A minibinder against a Verrucomicrobiota ferredoxin

The target is a ferredoxin from Verrucomicrobiota, or possibly one domain of it.

Target sequence: MSRSLSSGLKKAGIAGAKKHLFLCLGPDCCSPREGEKVWDFLKSESKDLHLEVMRTKVGCFRICTRGPWLVVYPEGIWYAQVTVERCRRILMEHILGGKPVTEWIVAENDLGRPTKM

The binder has 65 residues and starts as: YRFNEPGQSARVRRGDRLTIVYREPEPDLFTAYFLRRVNGRWRLSSYREIRRAQVDAALAEVNLQ

Predicted complex (target, then binder):
């Protein structure tokens, strides 16, 4: 038996989120154990700090190295080698502080997000 | 507050203020994050690196204006 659609949409945070975080957990980009530690930290901090984010586990981004990967939309910012410590700084500085941690950004592509004209 | 391993933290919350102090891997190095709740959401106001001797004072800042 699945949960109701409305309950699932509410739990996913679709209506209220300002950003969407995607975390690659391996096994190809990193060990699954390391990936799960980062996921558990992200989940815990998201709840404790009431972050305005959706968060999604990803099995593979097809990069297959230098994970865990954390990708932030709508900016389209790709962070590599995201340990728990790096995830902490990204949440504090980028998500809560509005300033991406540029030293860990490996790629940026906002998928052509339009500017207002 | 107990900081036996890097990555451990201490947190103090008072109303719309929250301070989180993490222990860094370097000896006697911590990072203090100072957060304020704005429109019902936590936002980072500032952060700084501090020494163990400053940890209690940093956590007590939730009590300041």
């Amino acid at each position: 038996m699945s949960r109701s659609l409305s309950s699932g949409l509410k739990k996913a945070g679709i209506a209220g989120a300002k950003k969407h975080l995607f975390l690659c957990l391996g096994p190809d980009c990193c060990s699954p154990r390391e990936g799960e530690k980062v996921w558990d930290f992200l989940k815990s901090e998201s709840k404790d700090l009431h972050l305005e984010v959706m968060r999604t586990k990803v099995g593979c981004f097809r990069i297959c190295t230098r994970g865990p990967w954390l990708v932030v939309y709508p900016e389209g910012i790709w962070y590599a080698q995201v340990t728990v410590e790096r995830c902490r700084r990204i949440l504090m500085e980028h998500i809560l502080g509005g300033k991406p941690v540029t030293e860990w950004i490996v790629a940026e592509n906002d998928l052509g997000r339009p500017t207002k004209m | 507050y107990r900081f036996n391993e890097p990555g451990q933290s201490a947190r103090v919350r008072r109303g719309d203020r929250l301070t989180i102090v993490y222990r860094e891997p370097e000896p006697d190095l911590f990072t203090a994050y100072f957060l304020r709740r704005v429109n019902g959401r936590w936002r980072l106001s500032s952060y700084r690196e501090i020494r163990r001797a400053q940890v209690d004072a940093a956590l007590a800042e939730v009590n300041l204006q």

The site is mostly helical. Target residues F41, E45, D48 and L49 form one stretch, followed by loop residues H50 and E52, and V84, E85, R88, R89, M92, E93, L96 and G97 form another. The binder meets them with its strands and loops. All structures and binding effects here are computed, and however plausible, none has been measured. Each mutant is made from, and compared with, the best design so far, called the template.

The first mutant is R43H, in strand 4, where the arginine forms a salt bridge with target E52. With R43H in place, the binder is predicted to match the template. The histidine only grazes target L96, and binder Y22 gains contact with target M92. The bridge seems dispensable, perhaps because binder R41 also pairs with E52. The template keeps R43.

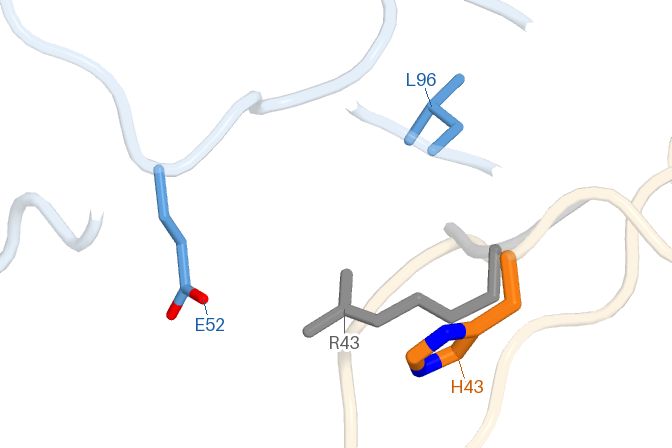
R43H near target E52 and L96, with the old side chain gray, the new one orange and target residues blue. Dashes in these pictures mark polar contacts in a single prediction; only those that persist from model to model count as bonds in the text.

Y33N changes a strand 3 tyrosine that hydrogen-bonds to target R88 and lies against R88 and M92. As modeled, it appears to impair binding severely. No reliable placement of the binder emerges. Asparagine can hydrogen-bond, but probably lacks the reach and broad surface of the ring.

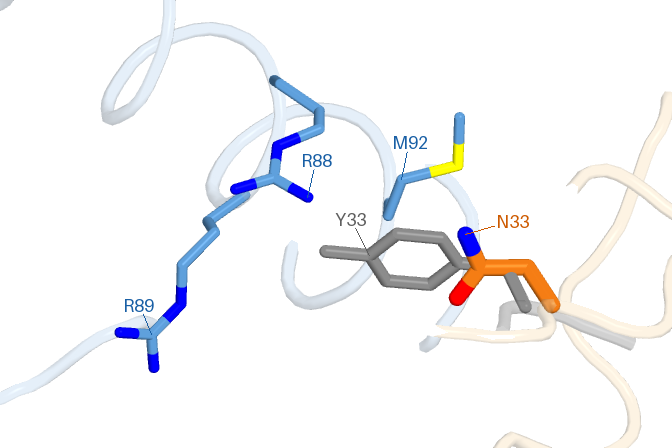
Y33N, laid onto the earlier design's pose, with target R88, R89 and M92.

E24I replaces a loop glutamate that bridges to target R88 but also sits near the like charge of target E85. This variant's predicted binding outperforms the template's. The isoleucine hardly meets either residue, but binder P6 now rests on target V84, and binder Y22 contacts target F41 and hydrogen-bonds to E45. Relief of repulsion may let the binder settle differently. E24I is carried forward.

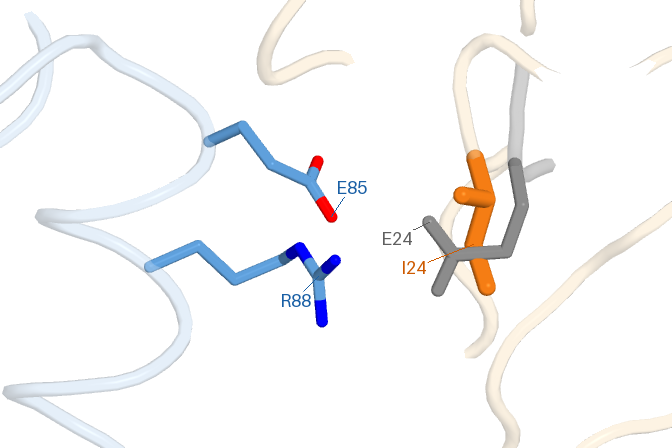
E24I with target E85 and R88.

I24L swaps that isoleucine, only just touching target E85 and R88, for its isomer. With I24L, the binder likely ranks below the template. Leucine is equally marginal there, and binder P6 loses target V84. The change in branching may shift the loop, though the local contacts do not show how.

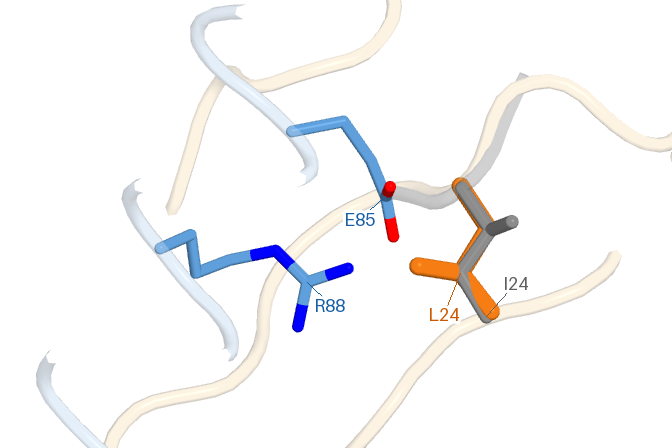
I24L with target E85 and R88.

The binder is next altered by L29A, at a loop leucine with no lasting target contact. Its predicted grip stays about as it was. Alanine makes no contact either, consistent with a position outside the interface. L29 stays.

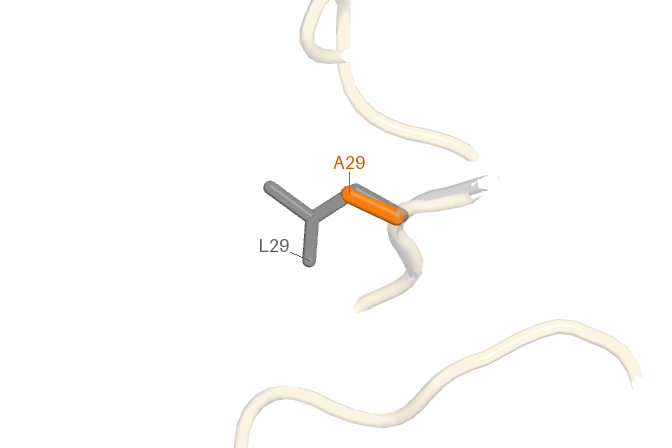
L29A, with no target residue close enough to draw.

P6Y/R11V changes both the loop proline resting on target V84 and a strand 1 arginine that bridges to target E45 and D48. This variant is predicted to be far less able to bind. Its position on the target is uncertain. Valine cannot pair with the acids, and tyrosine may crowd the loop, but the pair cannot show how much each costs.

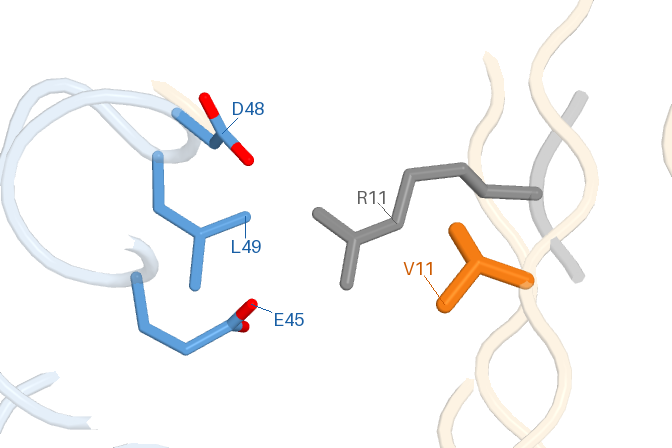
R11V, from the P6Y/R11V mutant, with target E45, D48 and L49.

Y47F removes the hydroxyl from a strand 4 tyrosine lying against target E93. With Y47F in place, the binder is expected to match the template. Phenylalanine makes the same contact, suggesting that the ring suffices. Y47 is retained.

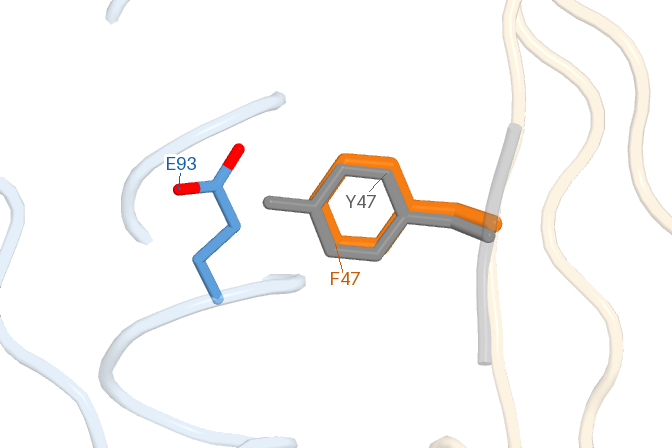
Y47F with target E93.

R13V replaces a strand 1 arginine that has no persistent contact with the target. In the model, it appears to leave binding essentially unaffected. Valine also stays clear, so this charge, though in the vicinity of target D48, seems to add little. The template is unchanged.

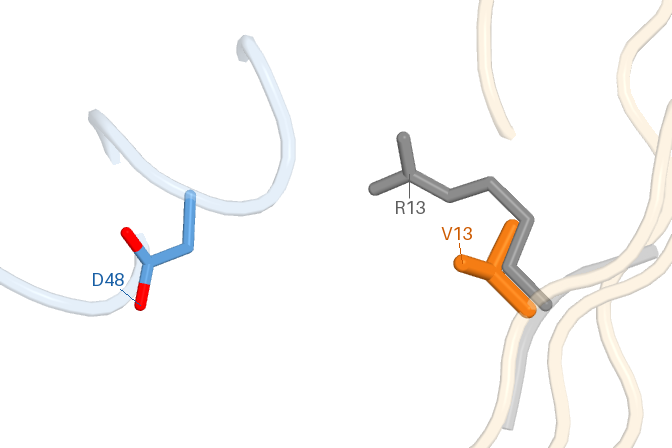
R13V with target D48.

G7S adds a side chain to a loop glycine that just brushes target F41 and V84. The variant's computed binding surpasses the template's. Serine sits against F41, while binder Y22 gives up its contact with target M92. A small side chain may fill the gap beside the aromatic ring and steady the loop. G7S joins E24I in the template.

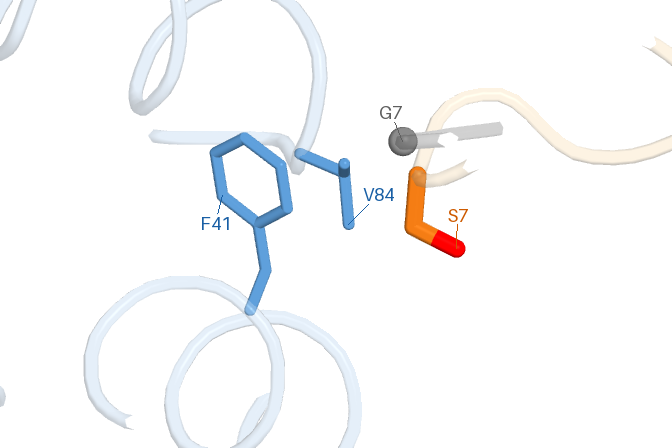
G7S with target F41 and V84.

R11N/L44E changes the arginine paired with target E45 and D48, along with a strand 4 leucine that lies against target L96 and G97 and makes a backbone-to-backbone hydrogen bond with L96. With these edits, the binder likely ranks far below the template. The model finds no dependable binding arrangement. Losing the positive charge and putting an acid on a nonpolar patch could each be responsible.

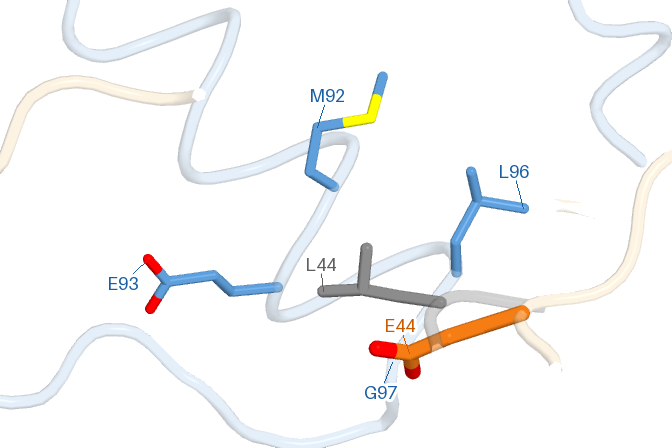
L44E, from the R11N/L44E mutant, with target M92, E93, L96 and G97.

The binder is then altered by R11Y alone, again at the arginine bridging to target E45 and D48. Its predicted grip is greatly loosened. No trustworthy pose results. Tyrosine offers length and a hydrogen-bond donor but no charge, and since every mutant lacking R11 behaves this way, the charge pairing probably helps locate the binder.

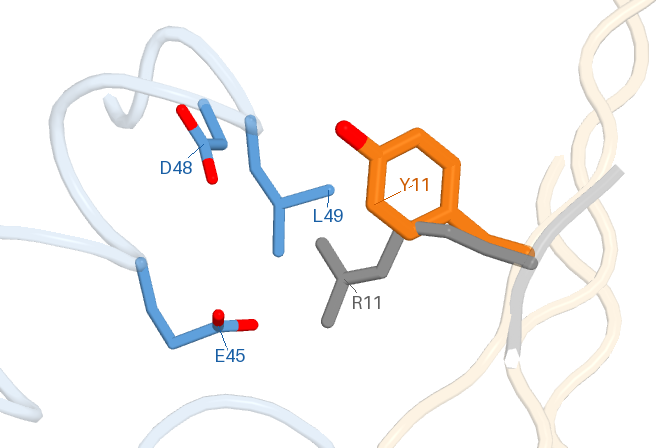
R11Y with target E45, D48 and L49.

L44N changes only the leucine that covers target L96 and G97 and bonds to the L96 backbone. This variant is predicted to be much less able to bind. Asparagine keeps that bond, contacts target M92 and L96, and adds a hydrogen bond to the M92 backbone, but the G97 contact goes, as does that of binder Y47 with target E93. The added bond apparently cannot repay the burial of a polar group where leucine fitted.

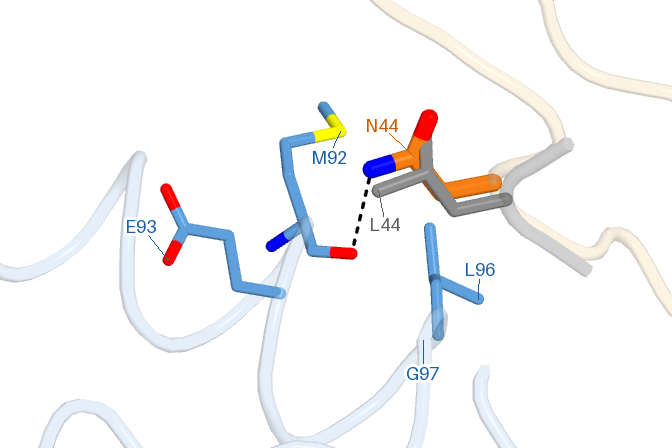
L44N with target M92, E93, L96 and G97.

Y1Q/I24E replaces the N-terminal tyrosine, which has no regular target contact, and the loop isoleucine, which now skims only target R88. With both in place, the binder is predicted to outperform the template. Q1 stays off the target, and E24 restores the salt bridge with R88. Glutamate lost to isoleucine earlier, so S7 may have changed what suits position 24, or Q1 may act indirectly; the effects are not separated. Both edits are carried forward.

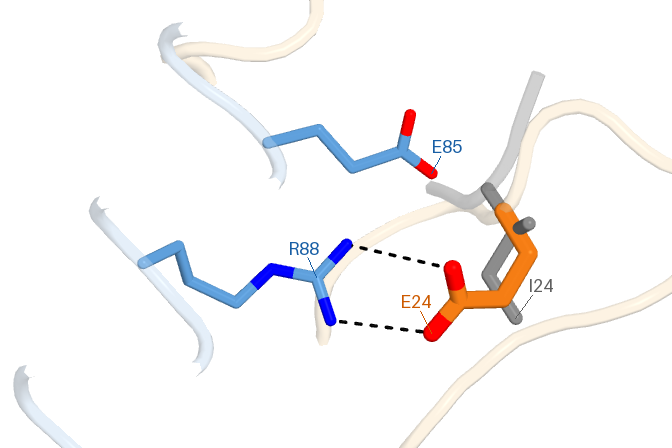
I24E, from the Y1Q/I24E mutant, with target E85 and R88.

S7V replaces the loop serine lying against target F41. As modeled, it appears to impair binding heavily. Valine holds no contact with the target, binder P6 leaves target V84, and binder L44 leaves G97. New contacts of binder R11 with target D48 and binder Y22 with target M92 do not compensate. The branched side chain may be too bulky for this loop's fit.

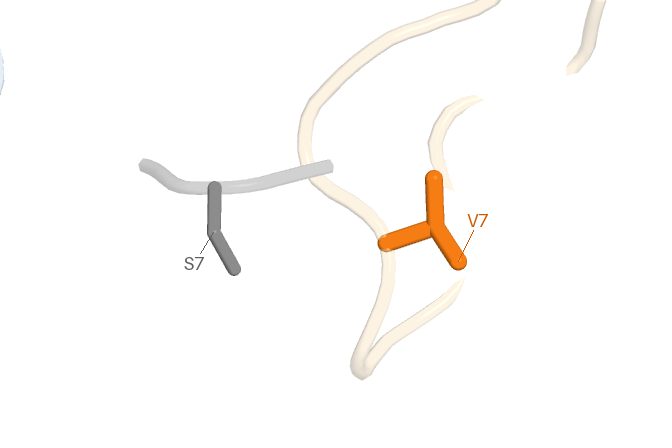
S7V, with the old binder laid onto the new pose and no target residue close enough to draw.

S7G returns the same serine, with its contact to target F41, to glycine. This variant's predicted binding falls far short of the template's. Glycine does not engage the target, and the gains and losses seen with valine recur, with binder I20 also losing target L49. Serine thus seems to provide a fit that neither the smaller nor the larger residue can, one that affects seating across the interface.

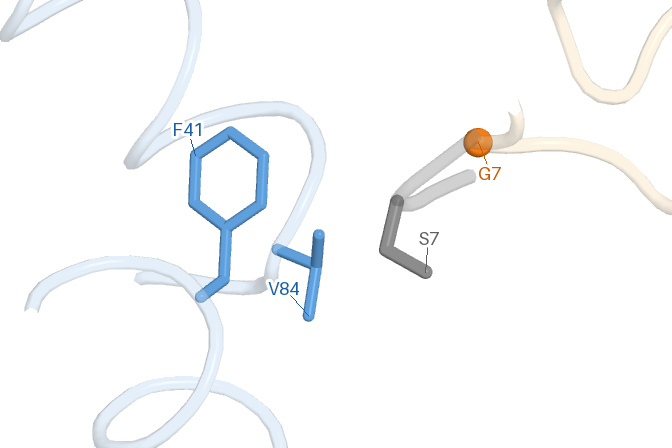
S7G with target F41 and V84.

Y33N is now made on the current template, where the tyrosine still hydrogen-bonds to target R88 and lies against R88 and M92. With Y33N, the binder likely ranks far below the template. This time a pose emerges, with asparagine touching M92 but not R88. Binder L44 shifts from target G97 to M92, and binder R11 picks up target D48. Both backgrounds suggest that this position needs the tyrosine's reach.

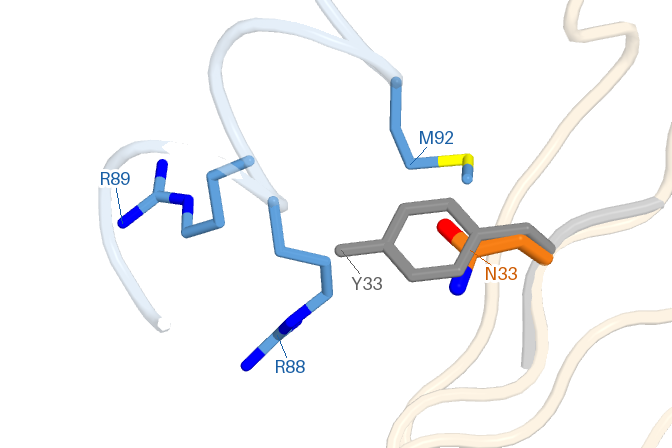
Y33N with target R88, R89 and M92.

The binder is altered by Y22H/E24V. The strand 2 tyrosine contacts target F41 and R88 and hydrogen-bonds to E45, and the glutamate bridges to R88. The predicted grip is much weakened. Histidine lies against target E85 and R88, and valine scarcely reaches E85. Binder S7 trades target F41 for a backbone hydrogen bond to R88, binder I20 moves from target L49 to M92, and binder P6 loses target V84, while binder Y33 gains a hydrogen bond to target E93. The binder seems to slide away from the F41 side, though neither edit can be singled out.

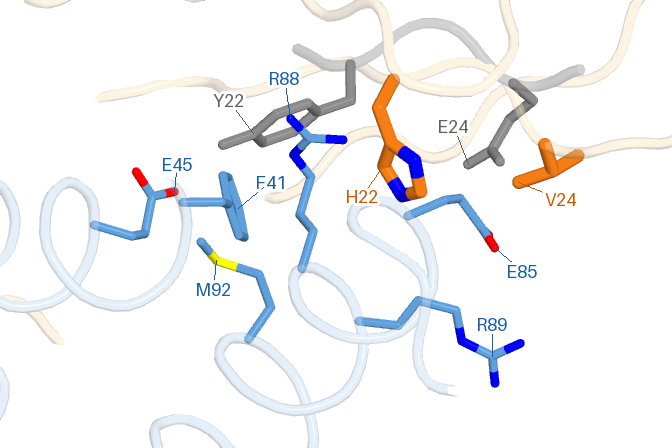
Y22H/E24V with target F41, E45, E85, R88, R89 and M92.

I20A/R43Y changes a strand 2 isoleucine resting on target L49 and the strand 4 arginine, which by now only grazes target L96. This variant is predicted to be less able to bind. Alanine just brushes target M92, and tyrosine likewise L96. Binder W42 loses target L49 and binder Y47 loses E93, despite gains elsewhere that include binder L35 against target L96. Uncovering L49 is a plausible cause, but R43Y may contribute.

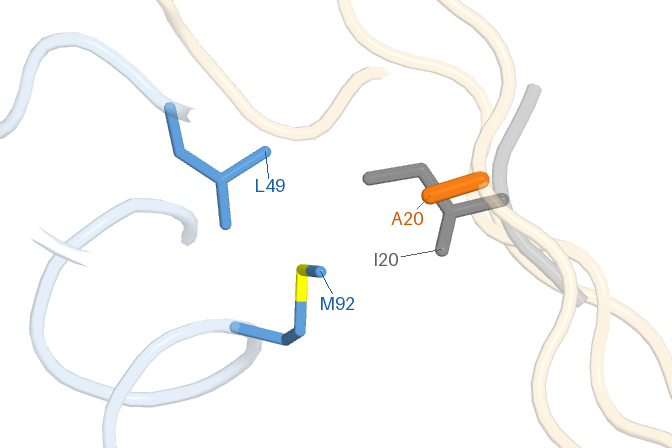
I20A, from the I20A/R43Y mutant, with target L49 and M92.

R23I/E24A replaces a strand 2 arginine in faint contact with target R88 and the glutamate that bridges to it. With these edits in place, the binder is expected to underperform the template. The I23 backbone hydrogen-bonds to R88 and binder Y22 gains target M92, but A24 makes no lasting contact. The lost bridge may account for the decline, although the two edits are not separated.

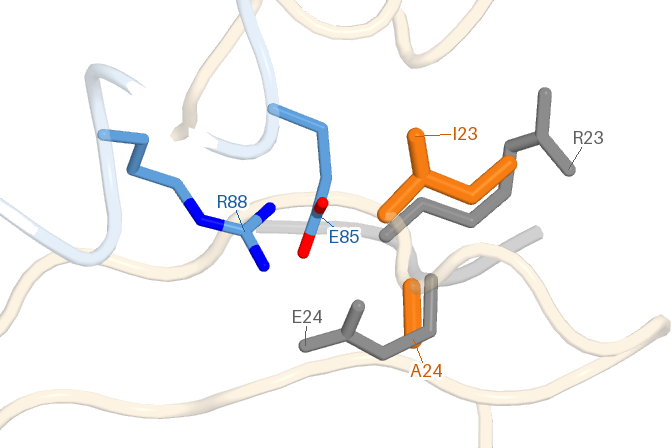
R23I/E24A with target E85 and R88.

The best design overall is the template produced by Y1Q/I24E. Because position 24 has returned to glutamate, it differs from the start only by Y1Q/G7S, yet it is predicted to bind far better, and its interface is modeled with confidence.

Final sequence: QRFNEPSQSARVRRGDRLTIVYREPEPDLFTAYFLRRVNGRWRLSSYREIRRAQVDAALAEVNLQ

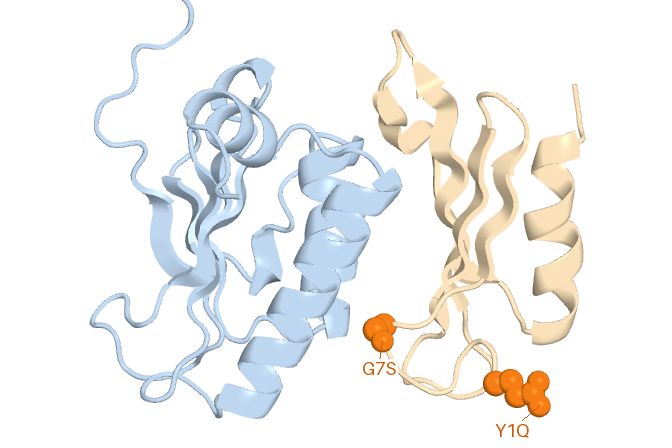
The final complex, with the target pale blue, the binder pale orange and the side chains that differ from the start as orange spheres.

For this target, the predictions most clearly favor a binder with arginine at 11 to pair with target E45, tyrosine at 33 to span target R88 and M92, a nonpolar leucine at 44 against target L96 and G97, and serine at 7 beside target F41. They disfavor an uncharged residue at 11, a short polar one at 33 or 44, and glycine or valine at 7. A new hydrogen bond or salt bridge does not appear to make up for disturbing these positions.

With evidence only from paired edits, they also favor keeping binder P6 against target V84, I20 against L49, and Y22 between F41, E45 and R88. Position 24 seems to depend on context: isoleucine leads glutamate and leucine in the starting background, whereas glutamate paired with target R88 is favored alongside Q1 and S7. Binder R41 at target E52, W42 at L49 and P25 at E85 complete the modeled interface but are untested. Either tyrosine or phenylalanine serves at 47, and binder positions 13, 29 and 43 tolerate the single edits tried, with no predicted gain.